Designing a minibinder against a rubrerythrin diiron-binding domain-containing protein

The target, a rubrerythrin diiron-binding domain-containing protein from Clostridia: MHIMWYFRAKEIVEFGRRVEKNGLAFYRTVAEKTADAGVKEIFNYLAAEEEEHERIFAAMLPGLEDYNPPESYPGEYQDYVRVLVDEHVFSSDTDPVALAAKVNNALEALNLAIGFEKDSILFFYELRGLVPERERATVDKLIHEEQKHIRKLAQFKKELA

The starting binder: DFDFDDFDRDRDDLLDGDGSSRDDRELFREAKRRYDRVHRWLIRNKNDPDIDIDEFLKALRILPRLGLQLDALAFRIERNAADDDRRRR

Folding the sequences together gives this model.
């Protein structure tokens, strides 16, 4: 019996690209609209980082055309990955510009950004197991960068209090 | 509620395979259960805007360690299966 793997590596990386594009659009839109100089500076920085991350994911795609992750995980793992994808703040039907337009103040902007970074880093940890071994160091670098993003956002949030 | 120091201590026990008679498949299942527990905690807490970010990142530090344990055990299981197959032939 053939068991269909729910996610192929290419599909997961394409999701990562879409998330980075949505994050870029969100950060850029908030940075353009905010009166808070600190939020503007941080969000312009994060927008540039997300643009680079999108290019990194795009570079992975040619090597993934025929790659399927090992089917070593139980069905609970597939449900788990599905939750990470479905609950990502920039999942399928989220409009990042519309989300940015609903932001009313610096604290709301920072909370959404932290949520995005948390969603992305959780997703990247699972992505690490779904890409070929040669791409794991690249995914580890992305994880490290996202941790720096979260710490920067959290520190700025503390300074607003 | 969640004791991340307990997971750090248990990681060393899971990777200590020298002299151990424990089945690598049992070790893999244990590491997988721990990985899934940490990951589920993270999912439950990612939407809490007031969670301590340092605590959240501490949990994230544990995931790659458990992932490395899973990778090492999977490799040993695959290698041992190949060796057993060769001995039967």
């Amino acid at each position: 019996m053939h068991i269909m793997w729910y996610f192929r590596a290419k599909e997961i990386v394409e999701f990562g690209r879409r998330v980075e594009k949505n994050g870029l659009a969100f950060y850029r839109t908030v940075a353009e609209k905010t009166a808070d100089a600190g939020v503007k500076e941080i969000f312009n920085y994060l927008a540039a980082e997300e643009e680079e991350h999108e290019r990194i994911f795009a570079a992975m795609l040619p090597g993934l055309e025929d790659y399927n992750p090992p089917e070593s995980y139980p069905g609970e793992y597939q449900d788990y990955v599905r939750v990470l994808v479905d609950e990502h703040v920039f999942s399928s039907d989220t409009d990042p510009v519309a989300l940015a337009a609903k932001v009313n103040n610096a604290l709301e902007a920072l909370n959404l950004a932290i949520g995005f970074e948390k969603d992305s880093i959780l997703f990247f940890y699972e992505l690490r197991g779904l890409v070929p071994e040669r791409e794991r160091a690249t995914v580890d670098k992305l994880i490290h960068e996202e941790q720096k993003h979260i710490r920067k956002l959290a520190q700025f949030k503390k300074e607003l209090a | 509620d969640f004791d991340f120091d307990d997971f750090d201590r248990d990681r060393d026990d899971l990777l200590d395979g020298d002299g151990s008679s424990r089945d690598d498949r049992e070790l893999f299942r244990e590491a997988k259960r721990r990985y899934d527990r940490v990951h589920r905690w993270l999912i439950r807490n990612k939407n809490d805007p007031d969670i301590d970010i340092d605590e959240f990142l501490k949990a994230l530090r544990i995931l790659p360690r458990l992932g490395l344990q899973l990778d090492a055990l999977a490799f040993r299981i695959e290698r041992n299966a190949a060796d057993d197959d060769r001995r039967r032939r």

Every structure and outcome here is a computational prediction, and none comes from an assay.

1. What happens if we change the binder's leucine 57 to alanine? The mutant ranks worse than the starting design, which remains the template, the best design so far on which each mutant is built. Neither can be placed on the target with confidence, so no contact explains the difference.

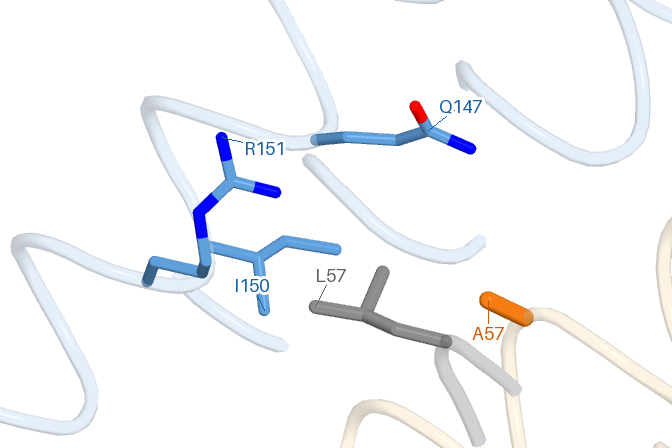
Leucine 57 to alanine near the target's Gln147, Ile150 and Arg151, with the old side chain gray, the new one orange and target residues blue. Throughout, dashed lines are the polar contacts of just the one model drawn; the text counts only contacts that most of the models share.

2. What about phenylalanine 56 to tryptophan, in the binder's third helix? This is predicted to boost binding greatly, and the mutant becomes the template. A well-defined complex emerges, with Trp56 against the target's Lys118, Ile121 and Leu122. The larger ring probably anchors the helix by covering two hydrophobic side chains and the lysine's hydrocarbon stem.

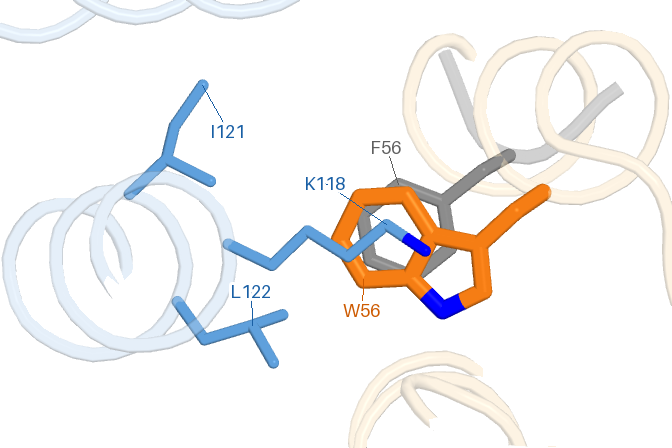
Phenylalanine 56 to tryptophan, with the target's Lys118, Ile121 and Leu122.

3. Further along that helix, how does glutamate 78 to tyrosine fare? It ranks worse, and Glu78 stays. Neither side chain touches the target consistently, so the contacts leave this result unexplained.

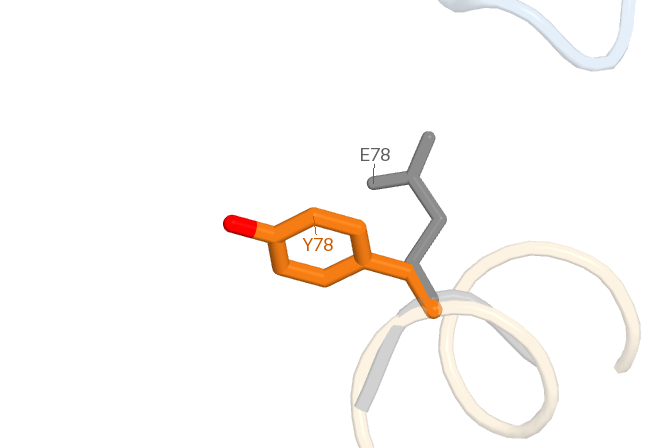
Glutamate 78 to tyrosine, with the old binder laid onto the new pose and no target residue near enough to draw.

4. What does leucine 57 to tryptophan do? It is expected to reduce affinity, so we keep leucine. Leu57 rests on the target's Ile150 and Arg151; tryptophan adds Gln147, while the binder's Asp36 loses a hydrogen bond to the target's Tyr80. Since alanine also ranked worse, albeit on the starting design, this spot may suit a medium-sized side chain.

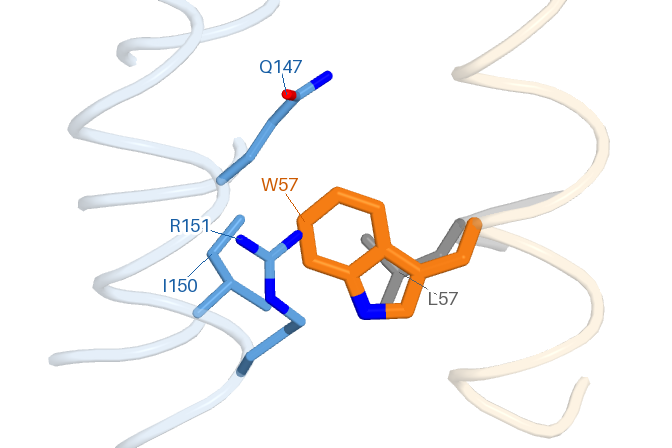
Leucine 57 to tryptophan, with the target's Gln147, Ile150 and Arg151.

5. And lysine 32 to tryptophan, in the second helix? The substitution is predicted to destabilize the complex and is dropped. Lys32 lies against the target's Glu76, and tryptophan reaches Tyr77 as well, while the binder's Asp36 again loses its hydrogen bond. Removing a positive charge beside a glutamate may cost more than the added packing returns.

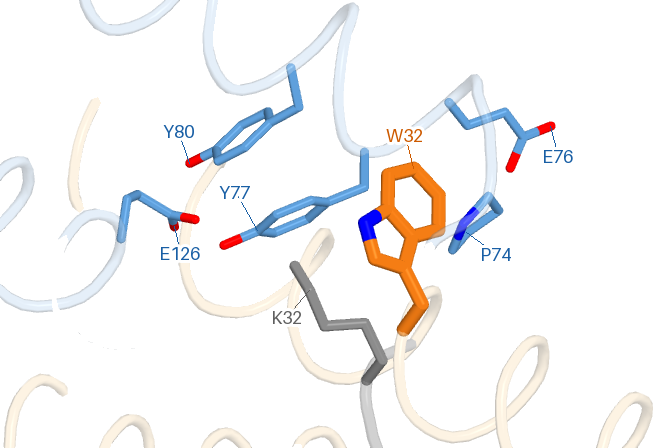
Lysine 32 to tryptophan, with the target's Pro74, Glu76, Tyr77, Tyr80 and Glu126.

6. Suppose we change leucine 42 to valine? The mutant ranks worse and is set aside. Both residues touch the target's Leu122, but the binder's Ile43 loses contact with the target's Leu84. New backbone hydrogen bonds, from the binder's Asn45 and Asp48 to the target's Lys118 and from Pro49 to Lys157, do not compensate. Valine branches right beside the backbone, which may unsettle the second helix.

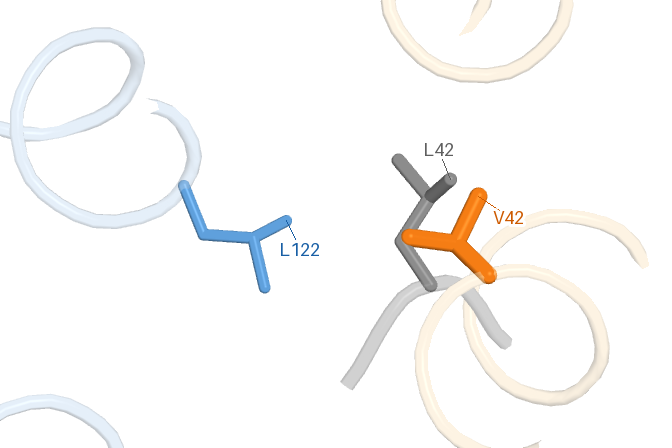
Leucine 42 to valine, with the target's Leu122.

7. How about proline 64 to serine, in the third helix? The ranking is essentially unchanged, and the template stands. Either residue meets the target's Tyr125. The binder's Leu60 gains contact with the target's Gln147, and Asp36 once more lets go of the target's Tyr80, which suggests that losing this bond does not by itself explain the earlier declines.

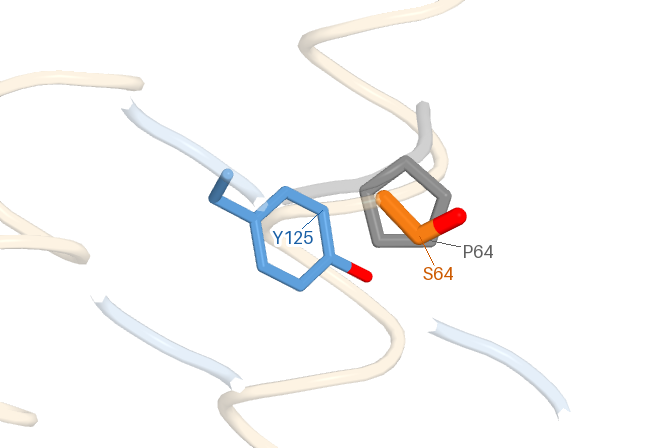
Proline 64 to serine, with the target's Tyr125.

8. What if we combine tyrosine 35 to phenylalanine, isoleucine 53 to aspartate and glycine 67 to alanine? Together they are expected to enhance affinity, and all three enter the template. Tyr35 only grazed the target's Tyr80 and Glu126, whereas Phe35 settles against Tyr125. Ile53 lay on the target's Ile150 and Ala154; Asp53 touches Ile114 and Ala154 and forms salt bridges with Lys118 and Lys157. Ala67 just brushes the target's Arg128, where glycine had no regular contact. Elsewhere, the binder's Ile43 and Leu60 reach the target's Leu122 and Gln147, respectively, while Asp36 trades its hydrogen bond for a position near the target's like-charged Glu126. The salt bridges are a plausible benefit, but we cannot credit any one substitution.

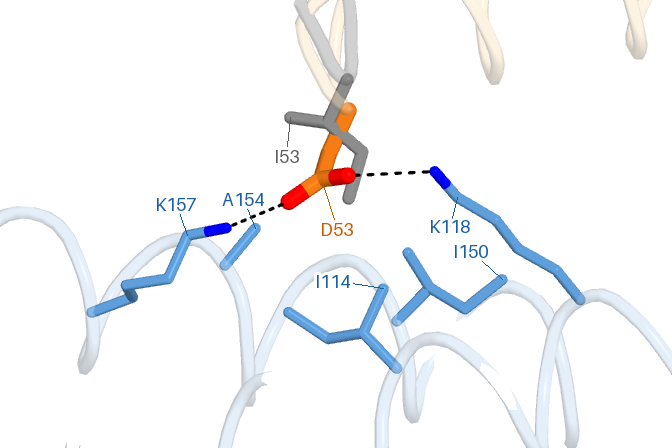
Isoleucine 53 to aspartate, with the target's Ile114, Lys118, Ile150, Ala154 and Lys157.

9. What follows from aspartate 53 to glutamate, leucine 63 to glutamine and alanine 67 to glycine? The set is predicted to diminish binding, and none is kept. Glu53 adds contact with the target's Ile150 and still pairs with Lys157, but no longer with Lys118. Gln63 touches the target's Tyr125 as leucine did, and Gly67 still skims Arg128. The longer acid may fit less well between the lysines, though the other substitutions could share the cost.

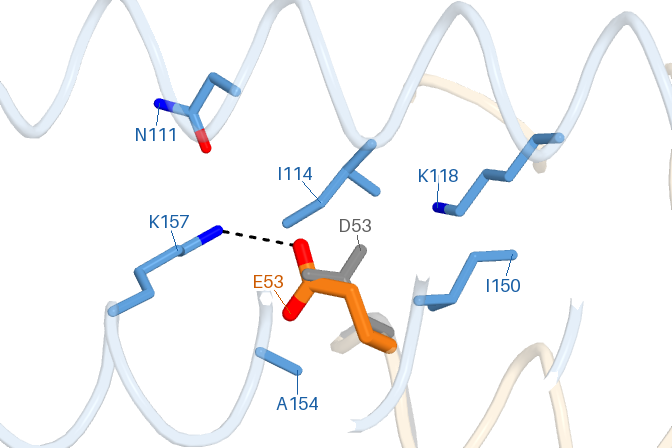
Aspartate 53 to glutamate, with the target's Asn111, Ile114, Lys118, Ile150, Ala154 and Lys157.

10. Now take histidine 39 to serine, leucine 42 to threonine and leucine 57 to tryptophan: what happens? This mutant ranks far worse and is discarded. It has no reliable placement on the target. In the template, His39 contacts the target's Tyr80, Leu84, Leu122 and Glu126, hydrogen bonding to Tyr80 and the Leu122 backbone, while the binder's Leu42 and Leu57 cover the target's Leu122 and Ile150. Small polar residues at 39 and 42 probably strip away packing, but tryptophan 57 already ranked worse alone, so the cause is unresolved.

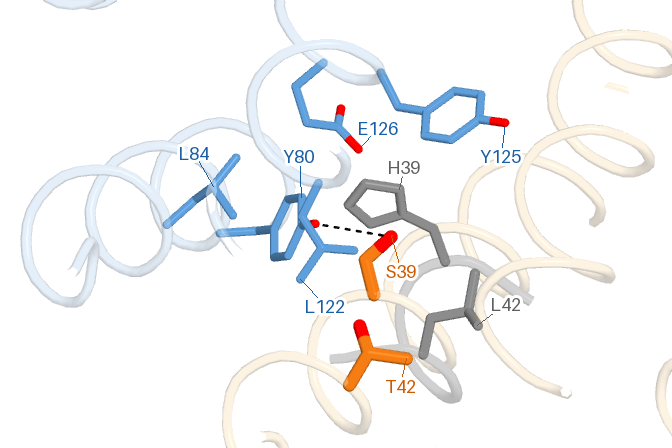
Histidine 39 to serine and leucine 42 to threonine, with the target's Tyr80, Leu84, Leu122, Tyr125 and Glu126.

11. How does leucine 42 to isoleucine compare? A large drop in affinity is expected, so Leu42 stays. Both isomers touch the target's Leu122, so the contacts alone give no reason. Isoleucine, valine and threonine all branch at the beta carbon, however, which suggests that shape matters here as well as hydrophobicity.

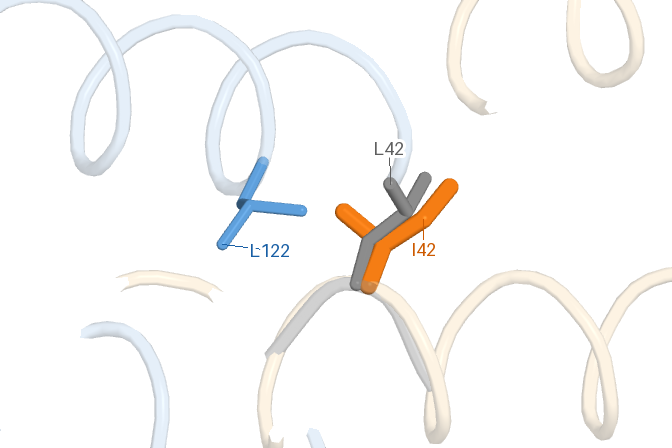
Leucine 42 to isoleucine, with the target's Leu122.

12. What about aspartate 71 to isoleucine, in the third helix? It is predicted to destabilize the complex severely, and we retain aspartate. Asp71 forms salt bridges with the target's Arg128 and Arg136 and lies against the latter, whereas the mutant cannot be positioned with confidence. Isoleucine offers these arginines no countercharge, which probably removes an anchor.

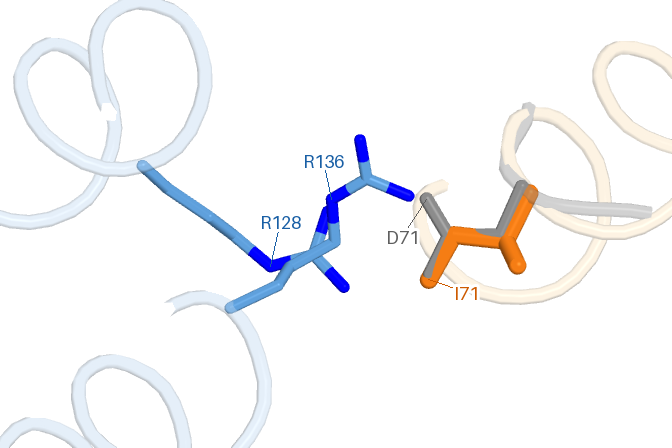
Aspartate 71 to isoleucine, with the mutant laid onto the earlier design's pose beside the target's Arg128 and Arg136.

13. What is the effect of leucine 63 to lysine? The mutant ranks about level with the template, which we keep. Lysine lies on the target's Tyr125 as leucine does, presumably using its hydrocarbon stem. Meanwhile the binder's Asp36 leaves the target's Glu126, and His39 loses its hydrogen bond to the target's backbone, changes that may offset each other.

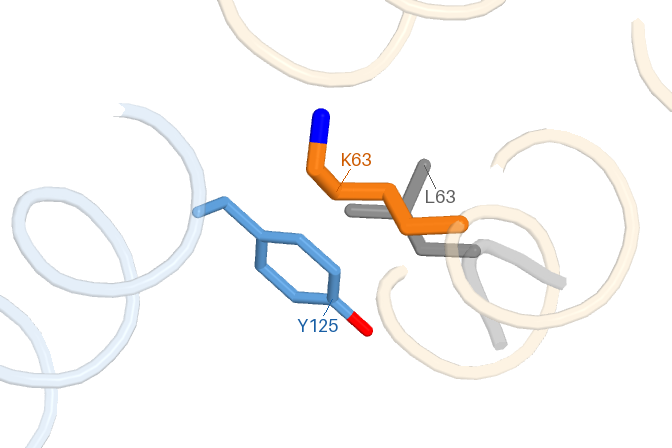
Leucine 63 to lysine, with the target's Tyr125.

14. And leucine 60 to isoleucine, one turn back along the helix? This substitution is predicted to diminish binding and is not adopted. Leu60 spans the target's Ile121, Tyr125 and Gln147, but isoleucine meets only the first two. Branching closer to the backbone seems to limit its reach.

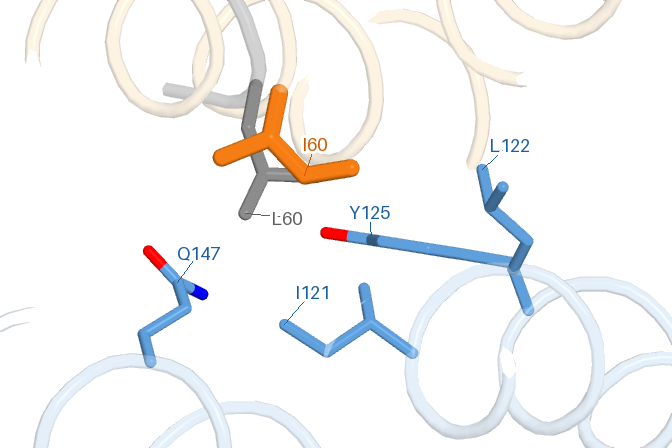
Leucine 60 to isoleucine, with the target's Ile121, Leu122, Tyr125 and Gln147.

15. What comes of leucine 63 to proline? It ranks far worse, and the template is unchanged. Proline still touches the target's Tyr125, but the binder's Leu60 loses that contact and Asp71 stops packing against the target's Arg136. The binder's Asp36 moves from the target's Glu126 toward Glu76 and Tyr80, and Arg40 gains a hydrogen bond to that tyrosine. Since lysine was tolerated, the likely problem is the backbone: a second proline, beside Pro64, may distort the helix.

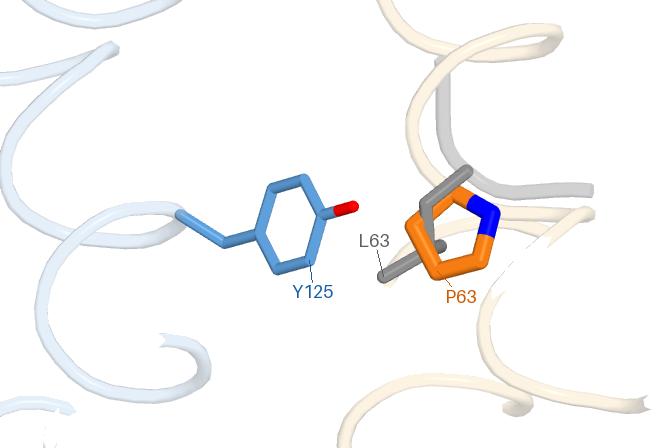
Leucine 63 to proline, with the target's Tyr125.

16. How does arginine 40 to phenylalanine fare in the second helix? Predicted binding hardly moves, so Arg40 remains. Arginine makes only glancing contact with the target's Tyr80, while phenylalanine rests against it. An added aromatic contact does not necessarily improve a design.

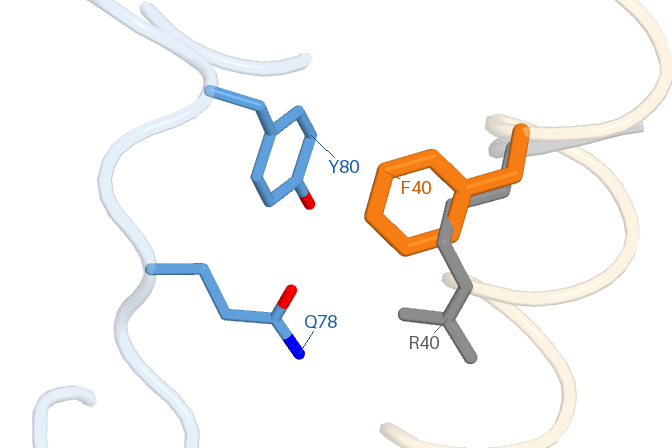
Arginine 40 to phenylalanine, with the target's Gln78 and Tyr80.

17. And next door, histidine 39 to phenylalanine? This is predicted to stabilize the complex, and the mutant becomes the template. Phenylalanine gives up the hydrogen bonds to the target's Tyr80 and Leu122 backbone, but keeps the packing against Tyr80, Leu84, Leu122 and Glu126 and adds Tyr125. The binder's Leu60 loses contact with that tyrosine, and Asp36 withdraws from the target's Glu126. This largely hydrophobic patch apparently rewards a nonpolar ring more than those hydrogen bonds.

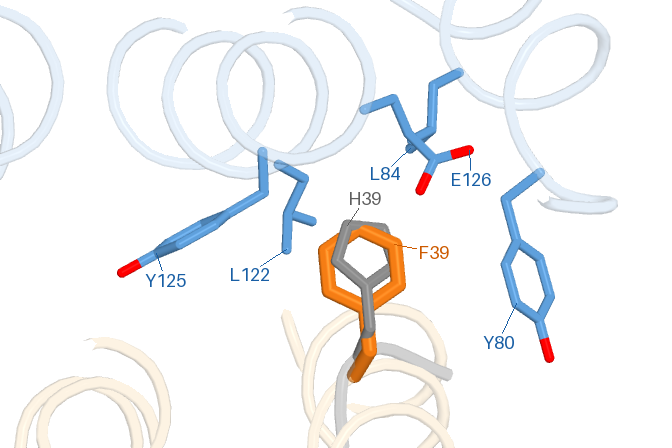
Histidine 39 to phenylalanine, with the target's Tyr80, Leu84, Leu122, Tyr125 and Glu126.

That mutant is the best design overall. It carries Phe35, Phe39, Asp53, Trp56 and Ala67, ranks far better than the start, and has a confidently predicted interface.

The final binder: DFDFDDFDRDRDDLLDGDGSSRDDRELFREAKRRFDRVFRWLIRNKNDPDIDDDEWLKALRILPRLALQLDALAFRIERNAADDDRRRR

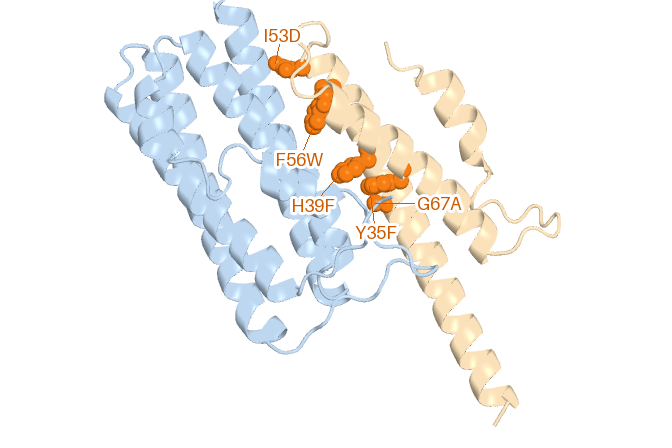
The final complex, with the target pale blue, the binder pale orange and side chains that differ from the start as orange spheres.

So what does this target want? The predictions favor two binder helices covering its hydrophobic surface, with tryptophan at 56 over the target's Lys118 and Leu122, and phenylalanine at 39 among its Tyr80, Leu84, Leu122 and Tyr125. They favor leucines at binder positions 42, 57 and 60, facing the target's Leu122, Ile150 and Ile121, respectively. Position 63 accepts leucine or lysine.

Around this core, the predictions favor acids facing the target's basic residues: Asp71 against Arg128 and Arg136, and Asp53 against Lys118 and Lys157, although Asp53, like Phe35 and Ala67, was never tested alone. The modelled interface also includes the binder's Phe28 on the target's Tyr73 and Pro74, Arg40 on Tyr80, Ile43 on Tyr80 and Leu84, and salt bridges from Lys46 to Asp119 and from Asp54 to Lys158.

The predictions argue against beta-branched residues at 42, isoleucine at 60, proline at 63, removing the acid at 71, and tryptophan at 32 or 57, where touching more of the target comes with a worse ranking.